The target site poses a mixed chemical problem: strands bearing leucine and valine lie beside loops bearing glutamate and arginine, so a binder must cover hydrophobic surface while accommodating both signs of charge. The target is large ribosomal subunit protein bL21 from Neorickettsia, possibly just one domain of it, and the binder is an antibody Fv.

Target sequence: MLAVVEQGSKQYLVRKGQVISVEKISAEPGKEVEISCVKCVLDEEARPHFGVGTVKAKVLAQERGEKLVIFKKRRRKNSRRRNGHRQYVTILRVTDVTL

Starting Fv: VH: QVQLQQSRAELARPGASVKMSCKASGYDFTKYAIQWVKQRPGQALEWIGYIGLKKGETKNNQKFKDKATLTADKSSSTAYMQLSSLTSDDSAVYYCARLGPDDLYWGQGTTLTVSS VL: DIVLTQSPAILSVTPGDSVSLSCRASQSVLMLLHWYQQRSHESPRLLITYAKNLQSGIPSRFSGNGSGTDFTLNINSVETEDFGMYFCQQIYSERATFGGGTKLEIK

Co-folded model of the target and the binder:
């Protein structure tokens, strides 16, 4: 059984056992969460079912994603301070996809 | 291994009917739907419809509602498509395909020629 | 019915070129789009499922991208066996429809 889920602005095709990296979800590693935005669930005949279905996943880690670096040019002042801002991501293992 | 074996080429007269077969092997026939597709020479694939084999439900493209009748025989693991009131526009290759969430298997096609 | 518009209709290339084939849907189909190759006188061959998933036995020079309404099939360094027709299919609706196809031909 497959599902299309949405987290942040991205869509993911998932099945039981799959690991995905999504925009931060507030939950501690080791906790199981239910993914809130399930766009559809595909049954065994590959038929999509909309507005129904449940996807559960275990939080494996809370990590910082790729660093987004905003450099301040030194030509103005003697500032060496860099403002690094990383987007947090949550690593999930899908534990269940049900209709 | 999954196989879909389609019936041999057909030659028919205008106004006649023809019934094509698609014999499945290598999987539980009742678990997946069979879809049917038309392709005229040099043209795009055109979806005809499907038959679900667990409940026997059918869905057809509106263009084929009165043209194509989809049936199946679970005991022989065979899906059928009957085309009625044949015209030259029905001359094409017809494919059956098995739908699954992870895979899709095609038959080899059955060529229908409708000529006066 | 959901209309799939493929472009270009014909793409003439030399082996070794890299190409992109477009499929646009008349409404969002999420990621529920498949790509097929069809060589002359053969049944269609499944290349990509769910916009992005390369099928077993398909060379890695093939890749898929997109979601919603805009989808692309990419072929990196076209080989002579790649010439033929390419179709997209949506499975969002029970009335699964195909695009009109793109013919990939040798220049």
């Amino acid at each position: 059984m497959l599902a299309v889920v949405e987290q942040g602005s991205k869509q993911y095709l998932v099945r039981k056992g799959q690991v995905i990296s999504v925009e931060k979800i507030s939950a501690e590693p080791g906790k199981e969460v239910e993914i809130s935005c399930v766009k559809c669930v595909l049954d065994e005949e590959a038929r999509p079912h909309f507005g129904v279905g449940t996807v559960k996943a275990k939080v494996l880690a809370q990590e910082r994603g790729e660093k987004l670096v905003i450099f301040k040019k030194r030509r103005r002042k003697n500032s060496r301070r860099r403002n690094g801002h990383r987007q947090y991501v949550t690593i999930l293992r899908v534990t269940d996809v049900t209709l | 291994q999954v196989q879909l074996q389609q019936s041999r080429a057909e030659l028919a007269r205008p106004g006649a009917s023809v019934k094509m077969s698609c014999k499945a092997s290598g999987y539980d026939f009742t678990k997946y739907a069979i879809q049917w597709v038309k392709q005229r020479p040099g043209q795009a694939l055109e979806w005809i419809g499907y038959i679900g084999l667990k409940k026997g439900e059918t869905k057809n493209n509106q263009k084929f509602k009165d043209k194509a009748t989809l049936t199946a025989d679970k005991s022989s693991s065979t899906a059928y498509m009957q085309l009625s009131s044949l015209t030259s526009d029905d001359s094409a290759v017809y494919y059956c395909a098995r739908l699954g969430p992870d895979d899709l298997y095609w038959g080899q096609g059955t060529t229908l020629t409708v000529s006066s | 019915d959901i209309v799939l518009t493929q472009s270009p209709a014909i793409l003439s290339v030399t082996p070794g070129d890299s190409v992109s084939l477009s499929c646009r849907a008349s409404q969002s189909v999420l990621m529920l789009l498949h790509w097929y190759q069809q060589r002359s006188h053969e049944s269609p061959r499944l290349l990509i499922t769910y916009a992005k998933n390369l099928q077993s036995g398909i060379p890695s020079r093939f890749s898929g991208n997109g979601s919603g309404t805009d989808f692309t099939l990419n072929i990196n360094s076209v080989e002579t066996e790649d010439f033929g027709m390419y179709f997209c299919q949506q499975i969002y609706s029970e009335r699964a429809t195909f695009g009109g196809g793109t013919k990939l031909e040798i220049k």

All structures here are computed, and each outcome reflects a prediction about the interface, not a measured affinity. HC and LC mark the antibody's heavy and light chains, each numbered sequentially. Every design is compared with the current lead, initially the starting Fv.

The first design pairs LC Tyr50Phe with LC Ile91Tyr. LC Tyr50, in CDR-L2, rests against target Leu2, Leu13 and Leu42, while LC Ile91, in CDR-L3, grazes target Ala46 and Pro48. Predicted affinity is much lower. The phenylalanine keeps the leucine contacts, and the new tyrosine hydrogen-bonds to the backbone of target Ala46. These contacts do not explain the drop.

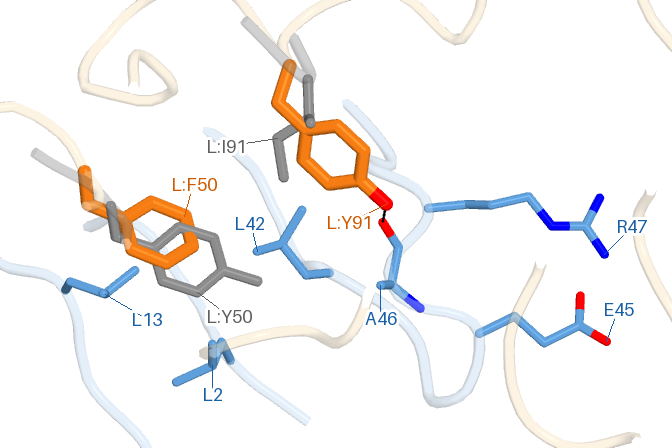
LC Tyr50Phe and Ile91Tyr near target Leu2, Leu13, Leu42 and Ala46, with old side chains gray, new ones orange and target residues blue. Each close-up shows one of several predicted models, with close polar atoms joined by dashes; the description keeps to bonds found in a majority of the models.

Next come LC Leu32Tyr and LC Tyr92Ile. The leucine, in CDR-L1, contacts target Leu42 and Pro48, and the CDR-L3 tyrosine lies against target Phe50. The design underperforms badly in silico. No reliable binding mode emerges; crowding by the larger residue or loss of aromatic packing could be responsible.

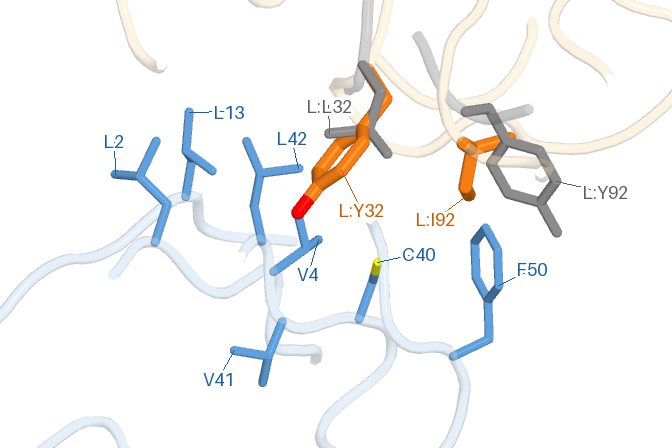
LC Leu32Tyr and Tyr92Ile with target Val4, Leu42 and Phe50.

HC Asp102Asn alters the CDR-H3 residue that forms a salt bridge with target Arg15, while LC Tyr50Lys replaces the ring on the three target leucines. This pair is predicted to bind far worse, and its placement is uncertain. Neutralizing a salt bridge and putting charge against hydrophobic surface are both plausible costs.

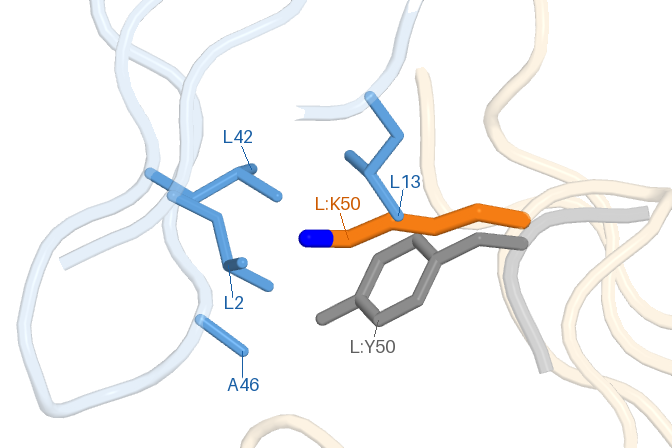
LC Tyr50Lys, overlaid on the earlier pose, with target Leu2, Leu13 and Leu42.

Another design combines HC Leu99Asp, at a CDR-H3 position that brushes target Glu45, with LC Tyr92His, opposite target Phe50. Predicted affinity falls sharply. Both contacts persist, but aspartate may be repelled by the glutamate, and histidine offers a smaller, more polar packing surface.

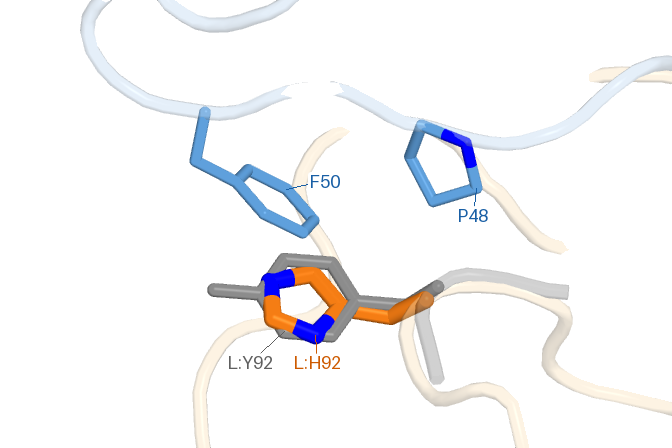
LC Tyr92His beside target Pro48 and Phe50.

HC Leu99Thr revisits that light contact with target Glu45, together with LC Leu30Ile in CDR-L1, where leucine meets target Lys39 and Cys40. Predicted binding is essentially unchanged, so the lead stays. The isoleucine makes only glancing contacts, while HC Tyr50 gains a hydrogen bond to target Arg47 and LC Met31 reaches target Val4. Small gains and losses may cancel.

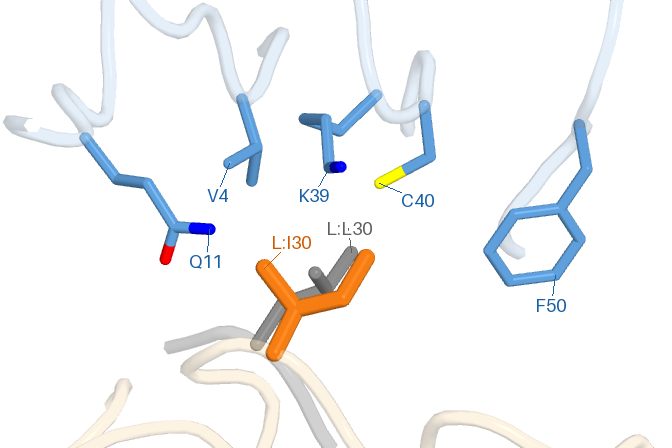
LC Leu30Ile among target Val4, Gln11, Lys39, Cys40 and Phe50.

HC Ala33Trp in CDR-H1 and HC Lys54His in CDR-H2 change two residues that skim target Glu45. The result underperforms in silico. Tryptophan hydrogen-bonds to that glutamate and packs against it and target Arg47, whereas histidine makes no lasting contact. The added bulk may carry a cost that the new contacts do not reveal.

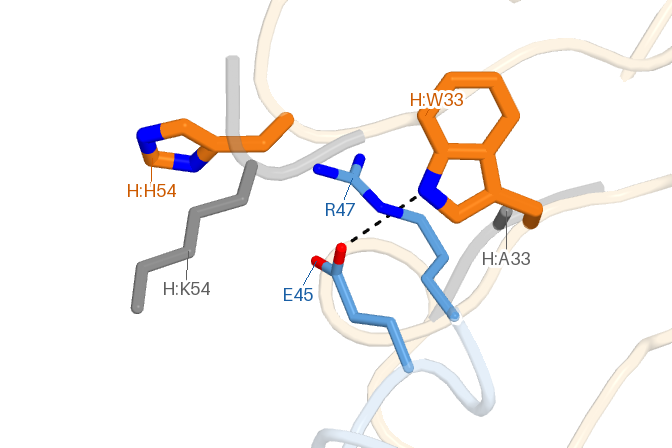
HC Ala33Trp and Lys54His with target Glu45 and Arg47.

LC Leu30Ile returns with LC Leu32Asp, changing the leucines that face target Lys39/Cys40 and Leu42/Pro48, respectively. Predicted affinity is far lower, with no dependable pose. Since the isoleucine was tolerated earlier, suspicion falls on the aspartate, whose charge would be costly to bury against nonpolar side chains.

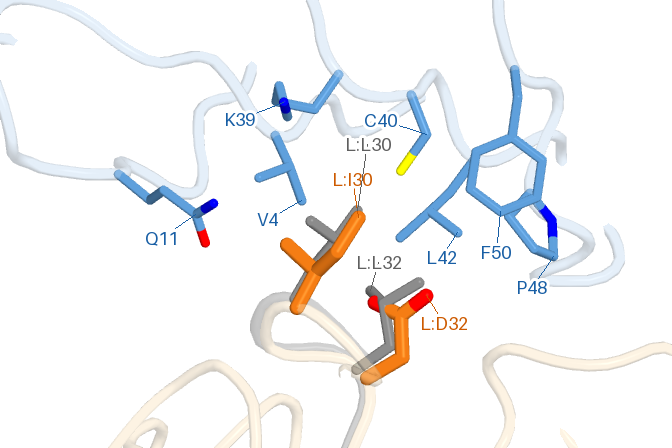
LC Leu30Ile and Leu32Asp, overlaid on the earlier pose, near target Lys39, Cys40, Leu42 and Pro48.

LC Leu32Tyr and LC Tyr50Met replace two residues that share target Leu42 as a partner. The Fv is predicted to bind much worse, and the model cannot place it confidently. Both new side chains can pack on hydrophobic surface, so shape may matter as well as polarity.

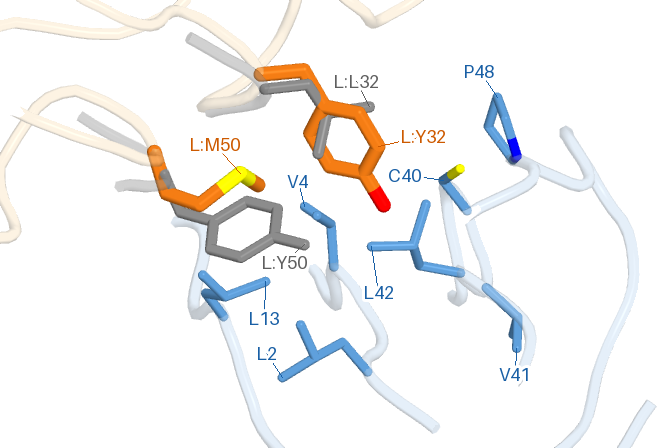
LC Leu32Tyr and Tyr50Met with target Leu2, Val4, Leu13 and Leu42.

In CDR-H1, HC Thr30Ala removes a faint contact with target Glu45, and HC Tyr32Val removes a ring resting on target Glu44. The design performs about the same in silico and is not carried forward. Alanine has no stable partner and valine just reaches target Glu45, suggesting that the original contacts contribute little.

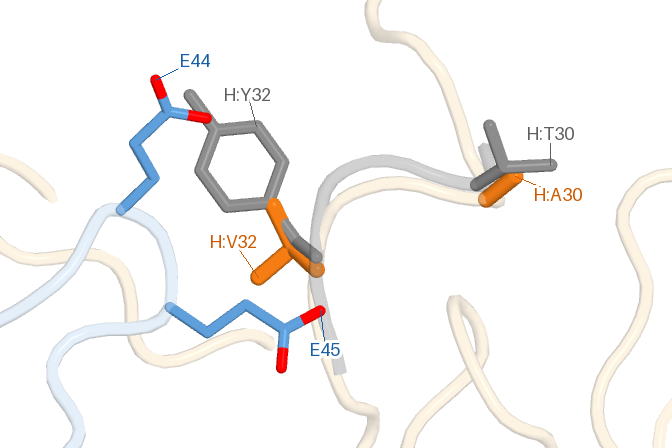
HC Thr30Ala and Tyr32Val near target Glu44 and Glu45.

HC Lys54Ile and HC Glu57Asp both lie in CDR-H2. The lysine grazes target Glu45, and the glutamate sits near that same acid while pairing with target Arg47. This design outperforms the current lead in silico and replaces it. The isoleucine packs on target Glu45, which now forms backbone hydrogen bonds with HC Leu53 and Ile54 and also meets HC Ala33. The aspartate keeps both the salt bridge and the nearby like charge, and HC Tyr50 hydrogen-bonds to target Arg47. The loop probably seats more closely, though neither mutation can be credited alone.

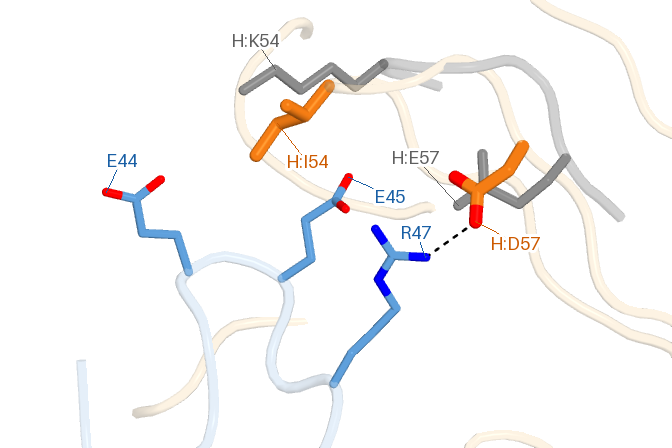
HC Lys54Ile and Glu57Asp with target Glu44, Glu45 and Arg47.

On that background, HC Ile54Glu changes the new partner of target Glu45, and HC Asp102Trp changes the salt-bridge partner of target Arg15. Predicted affinity is lower. The glutamate loses the packing and backbone bond and faces a like charge. Tryptophan lies against target Leu2 and Arg15, apparently without making up for the lost polar interactions.

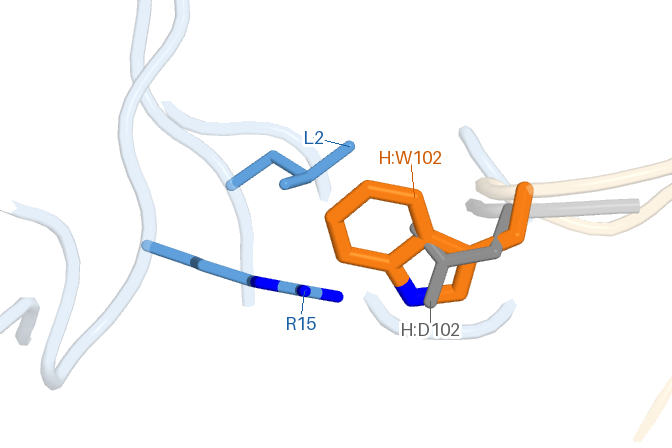
HC Asp102Trp beside target Leu2 and Arg15.

LC Tyr50Arg replaces the ring on the target leucines, while LC Ser93Arg enlarges a CDR-L3 residue that brushes target Pro48. The design underperforms by a wide margin in silico. LC Arg93 reaches target Phe50, but LC Arg50 loses target Leu42 and approaches target Arg15. Repulsion and poorer hydrophobic coverage are likely contributors.

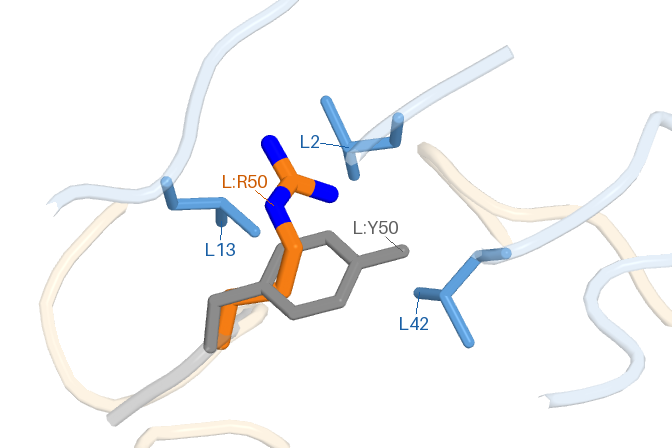
LC Tyr50Arg against target Leu2, Leu13 and Leu42.

HC Leu53Pro and HC Ile54Leu alter both residues that make backbone hydrogen bonds with target Glu45. Binding is predicted to be far worse. Neither replacement stays in contact, and HC Ala33 and Tyr50 lose their target partners too. Proline lacks a backbone NH and restricts loop geometry, which could explain the disengagement, although the leucine may also contribute.

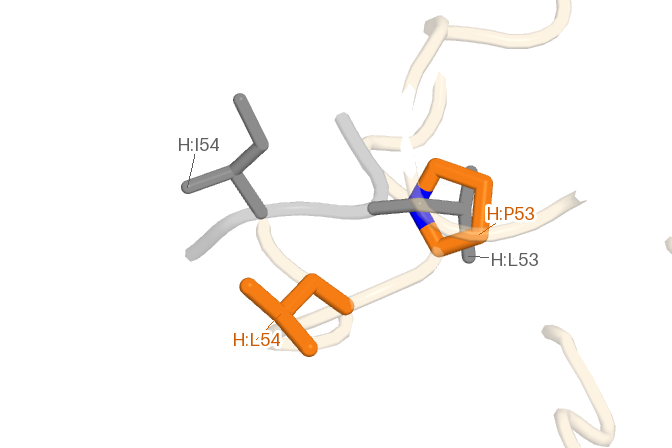
HC Leu53Pro and Ile54Leu, with the old binder overlaid on the new pose and no target residue close enough to draw.

HC Pro101Leu and HC Leu104Ile sit in CDR-H3, where the lead's proline touches target Leu2 and its leucine has no consistent partner. Predicted affinity is higher, making this the current lead. HC Leu101 spans target Met1, Leu2, Leu42, Glu44 and Ala46, and LC Leu32 gains target Val4. HC Ile104 still makes no stable contact, so broader packing at HC 101 is the likelier cause, though it is not tested alone.

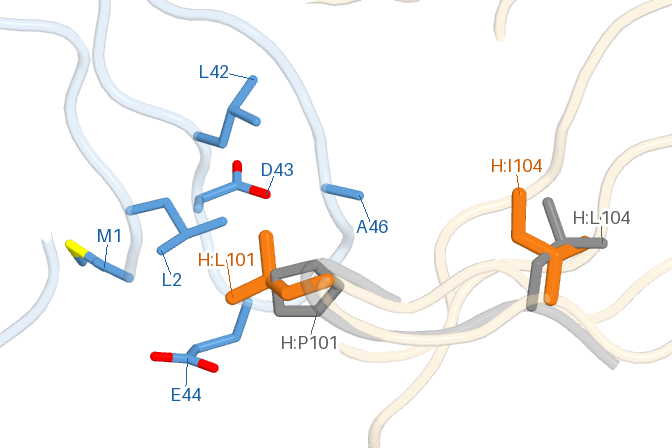
HC Pro101Leu and Leu104Ile with target Met1, Leu2, Leu42, Glu44 and Ala46.

LC Leu30Pro changes a residue now resting on target Val4 and Lys39. It comes with LC Glu94Arg in CDR-L3, where glutamate pairs with target Arg47 and contacts target Pro48. The design is predicted to bind worse. Arginine hydrogen-bonds to target His49 and the backbone of target Pro48, but the salt bridge is gone. The proline loses target Lys39 and LC Met31 loses target Val4, so the losses probably outweigh the new bonds.

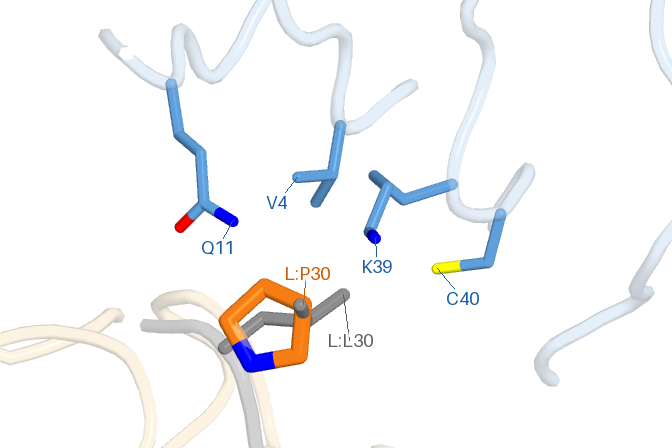
LC Leu30Pro near target Val4, Gln11, Lys39 and Cys40.

The best design overall carries HC Lys54Ile, Glu57Asp, Pro101Leu and Leu104Ile, with the light chain unchanged. Its modelled interface is confident, and it is predicted to bind far better than the starting Fv.

Final Fv: VH: QVQLQQSRAELARPGASVKMSCKASGYDFTKYAIQWVKQRPGQALEWIGYIGLIKGDTKNNQKFKDKATLTADKSSSTAYMQLSSLTSDDSAVYYCARLGLDDIYWGQGTTLTVSS VL: DIVLTQSPAILSVTPGDSVSLSCRASQSVLMLLHWYQQRSHESPRLLITYAKNLQSGIPSRFSGNGSGTDFTLNINSVETEDFGMYFCQQIYSERATFGGGTKLEIK

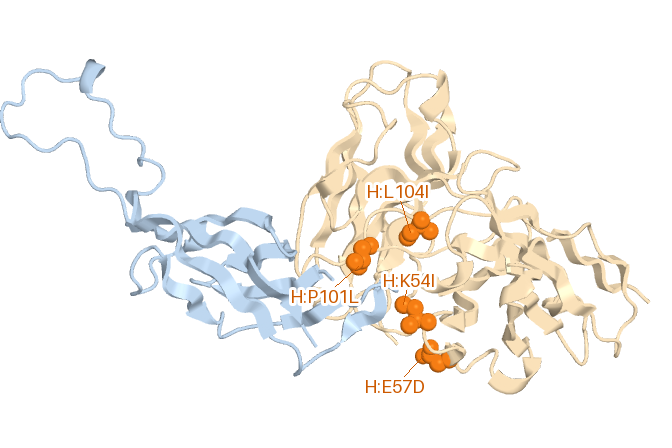
The final complex, with the target pale blue, the binder pale orange and side chains that differ from the start as orange spheres.

For this target, the predictions favor well-fitted hydrophobic coverage of its Leu2, Val4, Leu13 and Leu42, supplied by LC Leu30, Met31, Leu32 and Tyr50 and HC Leu101, with LC Tyr92 against target Phe50. They favor acids opposite the arginines: HC Asp102 for target Arg15, and HC Asp57 and LC Glu94 for target Arg47, which also bonds to HC Tyr50. Target Glu45 is best met by the backbone of HC Leu53 and Ile54, with small HC Ala33 alongside.

Because the mutations come in pairs, individual penalties remain inferences. Still, the predictions argue against replacing LC Leu32, Tyr50 or Tyr92, especially putting charge on the leucine patch. They also disfavor removing the arginines' acidic partners, adding acids near target Glu45, and placing proline at HC 53.